# Editing a minibinder against an AAA-type ATPase

Target, an ATPase AAA-type core domain-containing protein: MDNPFLFIVPRKDEKIINMKKFRENLREELDKCIKGGVVISLVGDYGSGKTLLLREVKRYAKRRKNCEVIEFNVAHDILDKVFSLREEKKDVIIFIDQFDLLAGADEEHFKNILEALRGKTIEGMTFVIALTPSTLKYISKLDKGFYNMLRKFEIPPLSYEDAKKLIITRLNEVREKESDSLAPFTEEEVRELYEKSKGNPRLLLLLCSSLYDRKMR

Starting binder, 67 residues: NELEREFKEAFYELFELVDKVKNEEDKKKLKKAYDKFLKVVKKFGGNNEQVMEVYYYMKEVYQKIMQ

Modelled complex:
């Protein structure tokens, strides 16, 4: 039967489990920062939910009046795209997906991008980016000015209870009736998977996928 | 599909080793598992966001251990 933890196929109804106060604080900060002078950063490991949170914030920003939302993908022409941004009388919010990939490339190119972003932020634009803790540390050494502009929102790991909720939500997708049961998993198995994942949602789901295959053979 | 099965198997083998490295023999086992994992990741061509997230996570873990 279908594995509810299928990993490779994107889920149309992926959602952020809990973190209600964190998400509310992030939206409030966006409202305060929309006038420019800051870069909003979502800080978390790979797989922590940065992409889903970016999508949520982007949707929220698009609903604001007199606010232009621009999306950039990481590509070699990103500097050209940043320089083509024009001063506007309305608020401008720019989302940059996969920003961490720029940190892994040519250091001089990355420096130039940080300088360009800093300049546009001073001109009144707001940037929303996602960073790993490693990238954040690298930025702090490379460009202290840009680092000081960052308003940092650290994504918490899943609690054990939220991990169980995530697992039950996925299991319910293949059940005829919703249940609070962890079956076919035992509580001990779920606790072990949670501990191995260190609360990382992506790793948790992948570990669940593997365990589900073994138990449902 | 078969490629997802290969990915989960290679990931699990690697992931089981990362907390158990105590000596050079363990590092050799880890390197072998990582190289096998990397070969499978390359089959996805960089276009699968979920695979790439796990790859970058494991790459950071691997690099920290092997330093």
């Amino acid at each position: 039967m279908d594995n509810p933890f299928l990993f490779i196929v994107p889920r149309k109804d992926e959602k952020i489990i809990n973190m209600k106060k964190f998400r509310e604080n992030l939206r409030e900060e966006l409202d305060k920062c929309i006038k420019g002078g800051v870069v909003i950063s979502l800080v978390g490991d790979y797989g922590s939910g940065k992409t889903l949170l970016l999508r949520e914030v982007k949707r929220y920003a698009k609903r604001r009046k007199n606010c232009e939302v621009i999306e950039f993908n990481v590509a070699h022409d990103i500097l050209d795209k940043v320089f083509s941004l024009r001063e506007e009388k309305k608020d401008v919010i720019i989302f940059i997906d996969q920003f961490d990939l720029l940190a892994g490339a040519d250091e001089e190119h990355f420096k130039n991008i940080l300088e360009a972003l800093r300049g546009k932020t001073i001109e009144g634009m707001t940037f929303v980016i996602a960073l790993t803790p490693s990238t954040l540390k690298y930025i702090s050494k490379l460009d202290k000015g840009f680092y000081n502009m960052l308003r940092k929102f650290e994504i918490p790991p899943l609690s054990y209870e939220d991990a169980k909720k995530l697992i039950i939500t996925r299991l319910n997708e293949v059940r005829e009736k919703e249940s609070d049961s962890l079956a076919p998993f035992t509580e001990e198995e779920v606790r072990e998977l949670y501990e191995k994942s260190k609360g990382n949602p992506r790793l948790l789901l992948l570990l669940c996928s593997s365990l589900y295959d073994r138990k449902m053979r | 599909n078969e490629l997802e099965r290969e990915f989960k198997e290679a990931f699990y083998e690697l992931f089981e080793l990362v907390d158990k490295v105590k000596n050079e023999e363990d590092k050799k086992k880890l390197k072998k598992a990582y190289d096998k994992f990397l070969k499978v990741v390359k089959k996805f061509g960089g276009n699968n966001e979920q695979v790439m997230e796990v790859y970058y996570y494991m790459k950071e873990v691997y690099q920290k251990i092997m330093q």

The target site combines a hydrophobic helical patch (L203, L206, L207) with loop residues F7 and I8, bordered by charged K196, R202, D213 and R214. The three-helix binder meets it mainly through helices 1 and 3. All structures and binding changes come from a model's assessment of each variant's interface, not from measurement.

Each trial edits the current lead, initially the starting binder.

## Trial 1

Problem: What does F7M do in binder helix 1?

Solution: Predicted affinity falls. The binder's phenylalanine rests against target F7 and L206, whereas methionine reaches only target F7. The ring probably bridges loop and helix better.

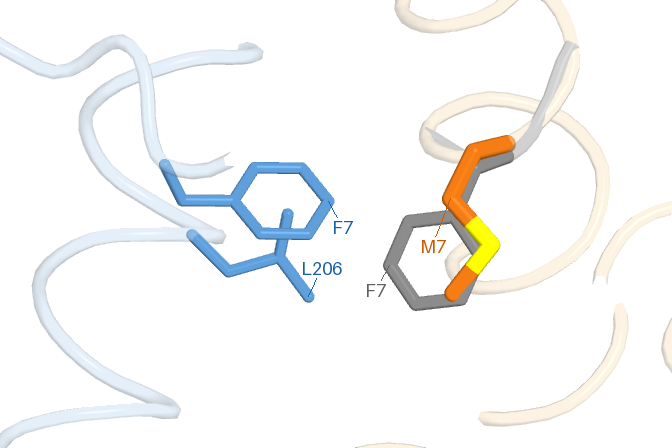
F7M beside target F7 and L206, with the old side chain gray, the new orange and target residues blue. The close-ups each come from a single predicted structure, whose polar contacts are dashed; the text counts only contacts that most of the models share.

## Trial 2

Problem: How does E4I+Y56G+V61Q compare?

Solution: It ranks about the same and is not kept. Binder I4 retains contact with target I8 but loses a hydrogen bond to target F7's backbone. Glycine gives up packing against target Y46 and L101, while binder position 61 has no lasting contact.

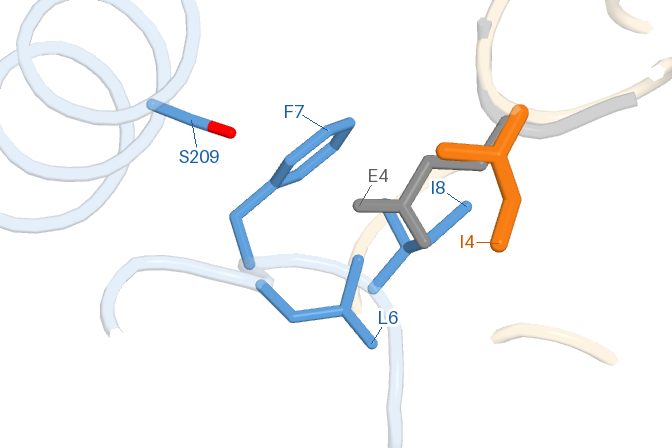
E4I with target L6, F7, I8 and S209.

## Trial 3

Problem: What follows from E4I+E9D+E60D?

Solution: The modelled interaction gets much weaker. Binder I4 again loses the backbone bond, and position 9 stays off the interface. The shorter D60 leaves target Y46 and only grazes target S134. Since trial 2 tolerates E4I, E60D is a plausible but unisolated cause.

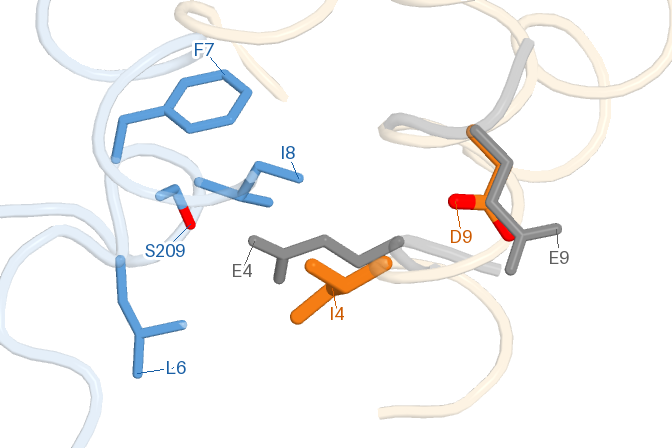
E4I+E9D with target L6, F7, I8 and S209.

## Trial 4

Problem: Where does F15Y+E49M+E60L rank?

Solution: Far lower. In the current lead, binder F15 meets target K196 and L207, binder E49 bonds with target T51 and R55, and binder E60 meets target Y46. The variant cannot be placed reliably, so its contacts offer no explanation.

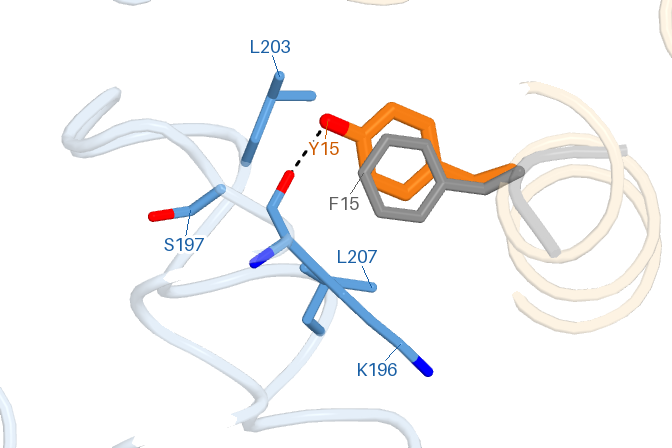
F15Y with target K196, S197, L203 and L207.

## Trial 5

Problem: How does E4Y+F11M+E60Y fare?

Solution: Predicted affinity falls sharply, and the binding geometry becomes uncertain. The edits replace two contacting glutamates and binder F11, which spans target L203, L206 and L207. Losing that broad ring may matter, but its share is unknown.

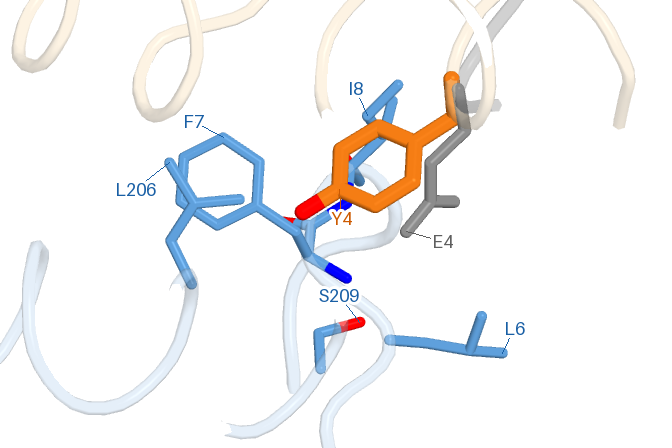
E4Y overlaid on the earlier design's pose, with target L6, F7, I8, L206 and S209.

## Trial 6

Problem: What is the effect of D19N?

Solution: It is predicted to be neutral. Neither side chain holds a target contact from this helix 1 position, which may explain why the charge matters little. The starting binder remains the current lead.

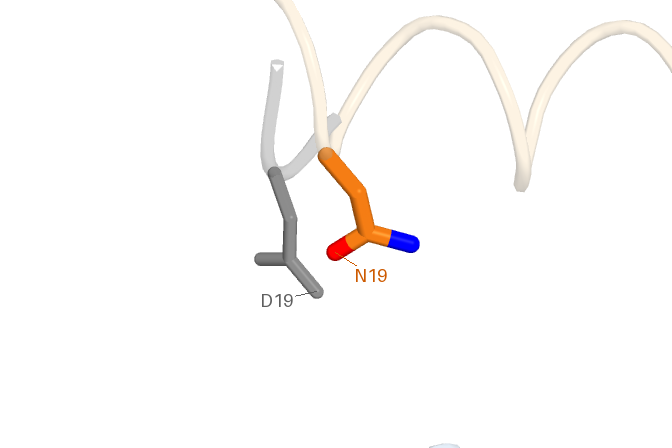
D19N, with no target residue near enough to draw.

## Trial 7

Problem: What happens with Y12E+F15L+Y56G?

Solution: It ranks higher and becomes the current lead. Binder Y12 only skims target R214, whereas glutamate forms a salt bridge with it and a hydrogen bond to target S210. Leucine retains target L207, while glycine again sheds packing. Elsewhere, binder D19 gains a salt bridge to target K198, and binder E49 loses one to target R55. Pairing opposite charges at position 12 plausibly helps, though no trial isolates it.

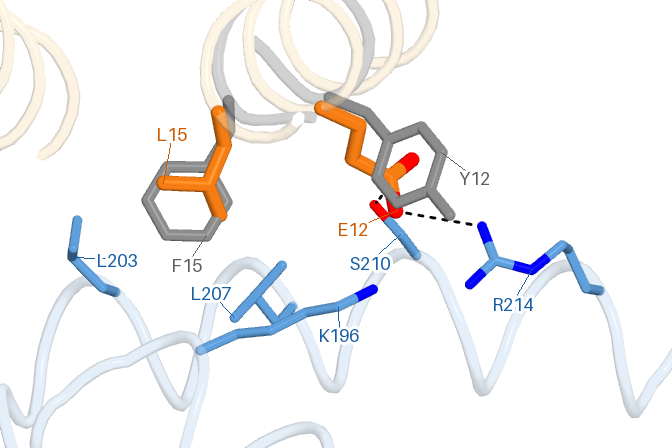
Y12E+F15L with target K196, L203, L207, S210 and R214.

## Trial 8

Problem: How does the design respond to E16D+D19N+V61Q?

Solution: Predicted affinity rises, and all three edits carry forward. Binder positions 16 and 19 trade salt bridges with target K196 and K198 for glancing contacts, and binder Q61 finds no steady partner. These contacts do not explain the gain.

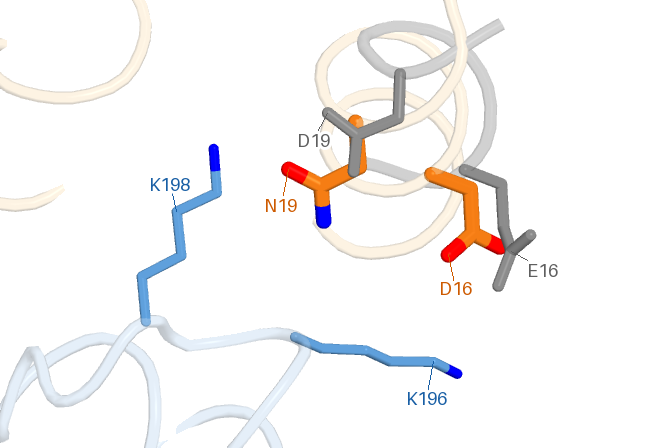
E16D+D19N with target K196 and K198.

## Trial 9

Problem: What does L15H+F44W+E49P do?

Solution: It is computed to be unfavorable. Histidine hydrogen-bonds to target K196's backbone but loses leucine's contact with target L207. Tryptophan still meets target I8, and proline drops a faint contact with target T51. A polar ring may suit the leucine patch poorly, or proline may disturb binder helix 3.

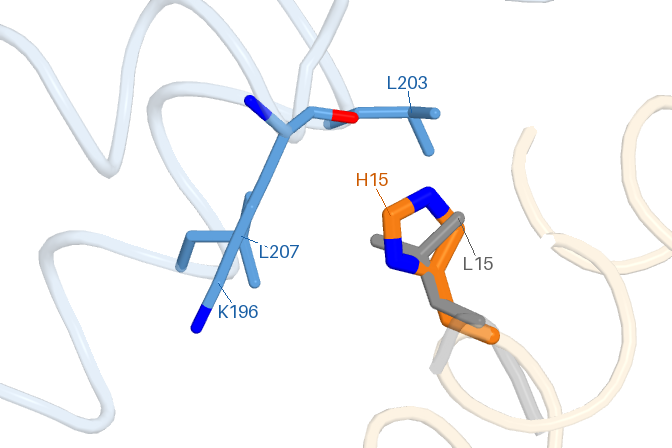
L15H with target K196, L203 and L207.

## Trial 10

Problem: How does F44Y fare in binder helix 2?

Solution: Predicted affinity is essentially unchanged, and the edit is not kept. Both rings lie against target I8, suggesting that the added hydroxyl contributes little.

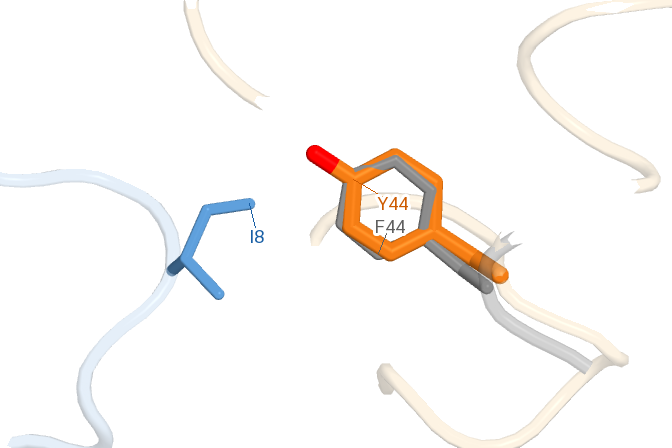
F44Y with target I8.

## Trial 11

Problem: Where does K8A+E12A+D16T rank?

Solution: Far below the current lead. The alanines remove hydrogen bonds to target S209 and S210 and salt bridges to target D213 and R214. Binder position 16 still just brushes target K196. Losing this polar network likely costs more than binder R5 recovers by pairing with target D213.

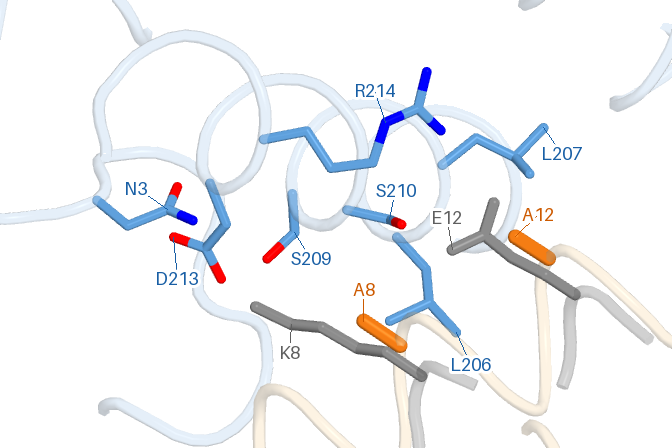
K8A+E12A with target residues including S209, S210, D213 and R214.

## Trial 12

Problem: What follows from E4Y+Y57V+E60G?

Solution: The modelled interaction gets weaker. Binder position 4 loses target F7 and I8, and glycine gives up packing with target Y46 and a hydrogen bond to target S134. Valine reaches target L203 and L206, but the binder shifts, and its F7 leaves target F7 and L206. No single edit can be blamed.

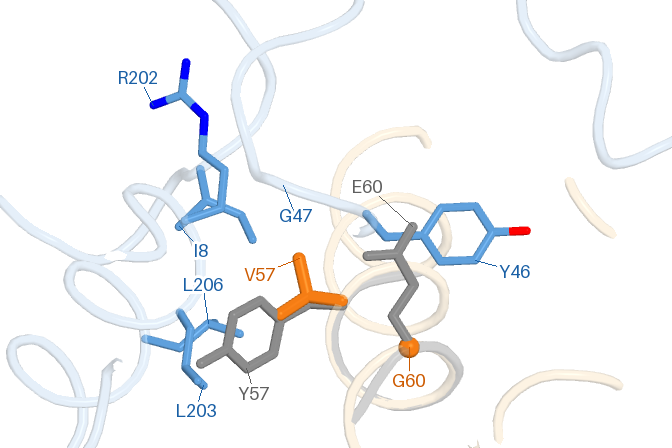
Y57V+E60G, the old binder overlaid on the new pose, with target residues including Y46, L203 and L206.

## Trial 13

Problem: How does D16S+Q50E+V54Y compare?

Solution: It is predicted to be deleterious. Glutamate gains a salt bridge to target R202 and tyrosine bonds to that residue's backbone, while serine loses a marginal contact with target K196. However, binder F11 loses target L207 and binder E53 loses target G47. The bulkier position 54 may disturb existing packing.

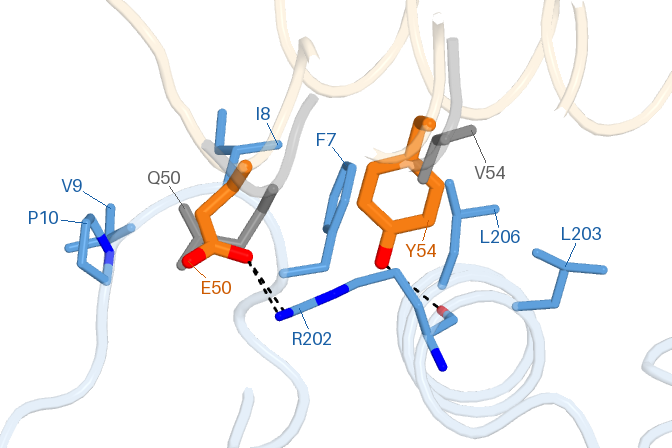
Q50E+V54Y with target residues including F7, I8, P10, R202 and L206.

## Trial 14

Problem: What does E4I do alone?

Solution: It is computed to be favorable and joins the current lead. Isoleucine gives up the bond to target F7's backbone but stays against target I8, probably a better match for a nonpolar side chain. Binder N19 also gains a hydrogen bond to target K196's backbone. In trials 2 and 3, companion edits or the different background may mask this benefit.

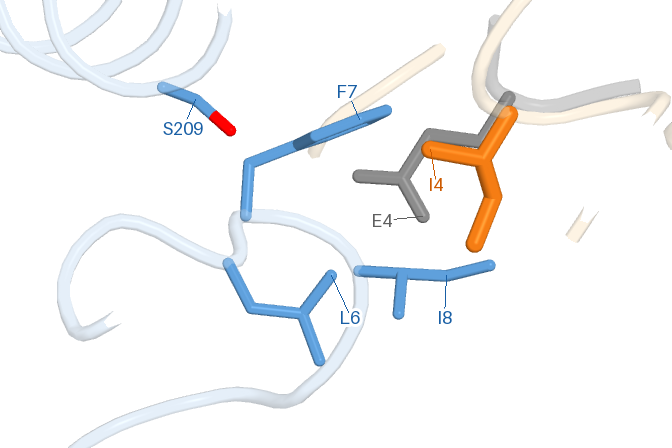
E4I with target L6, F7, I8 and S209.

## Trial 15

Problem: What happens with K8V+Y57K+K64E?

Solution: Predicted affinity falls steeply. Valine cannot keep lysine's hydrogen bond to target S209 or salt bridge to target D213. Binder K57 gains a salt bridge to target D45, and binder position 64 loses a faint contact with target S134. As in trial 11, removing binder K8 is a likely but unisolated cause.

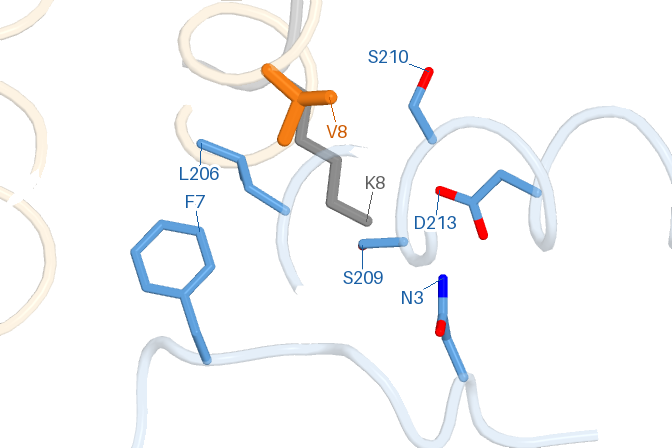
K8V with target residues including S209, S210 and D213.

## What this target wants

The best design, from trial 14, carries E4I+Y12E+F15L+E16D+D19N+Y56G+V61Q. It ranks far higher than the start, with a confidently predicted interface.

Final binder: NELIREFKEAFEELLDLVNKVKNEEDKKKLKKAYDKFLKVVKKFGGNNEQVMEVYGYMKEQYQKIMQ

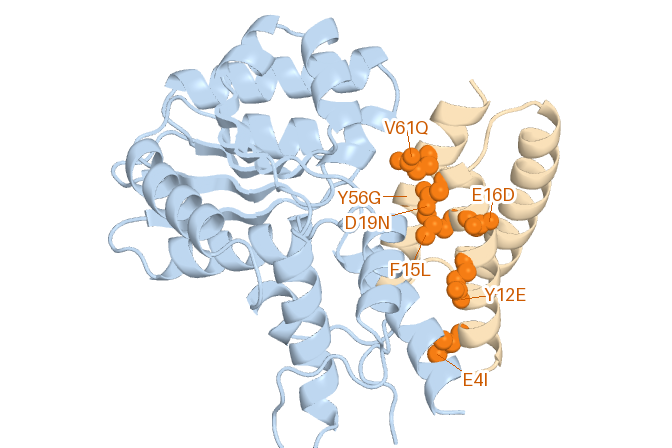
The final complex, with the target pale blue, the binder pale orange and side chains that differ from the start as orange spheres.

The predictions favor a hydrophobic center, with binder F7, F11, L15, V54 and Y57 covering the target's leucine patch. Beside target I8, they favor isoleucine at binder position 4 and accept phenylalanine or tyrosine at 44. Complementary charges line the edge, where binder K8, E12 and E53 pair with target D213, R214 and R202, respectively. Salt bridges from binder positions 16 and 19 appear dispensable, as does the ring at 56.

The predictions disfavor methionine at binder position 7. Every variant replacing binder K8, F11, Y57 or E60 also ranks lower, though always alongside other edits, so keeping them is the cautious choice. Trials 9 and 13 further warn against gaining polar bonds at the expense of packing with target L207.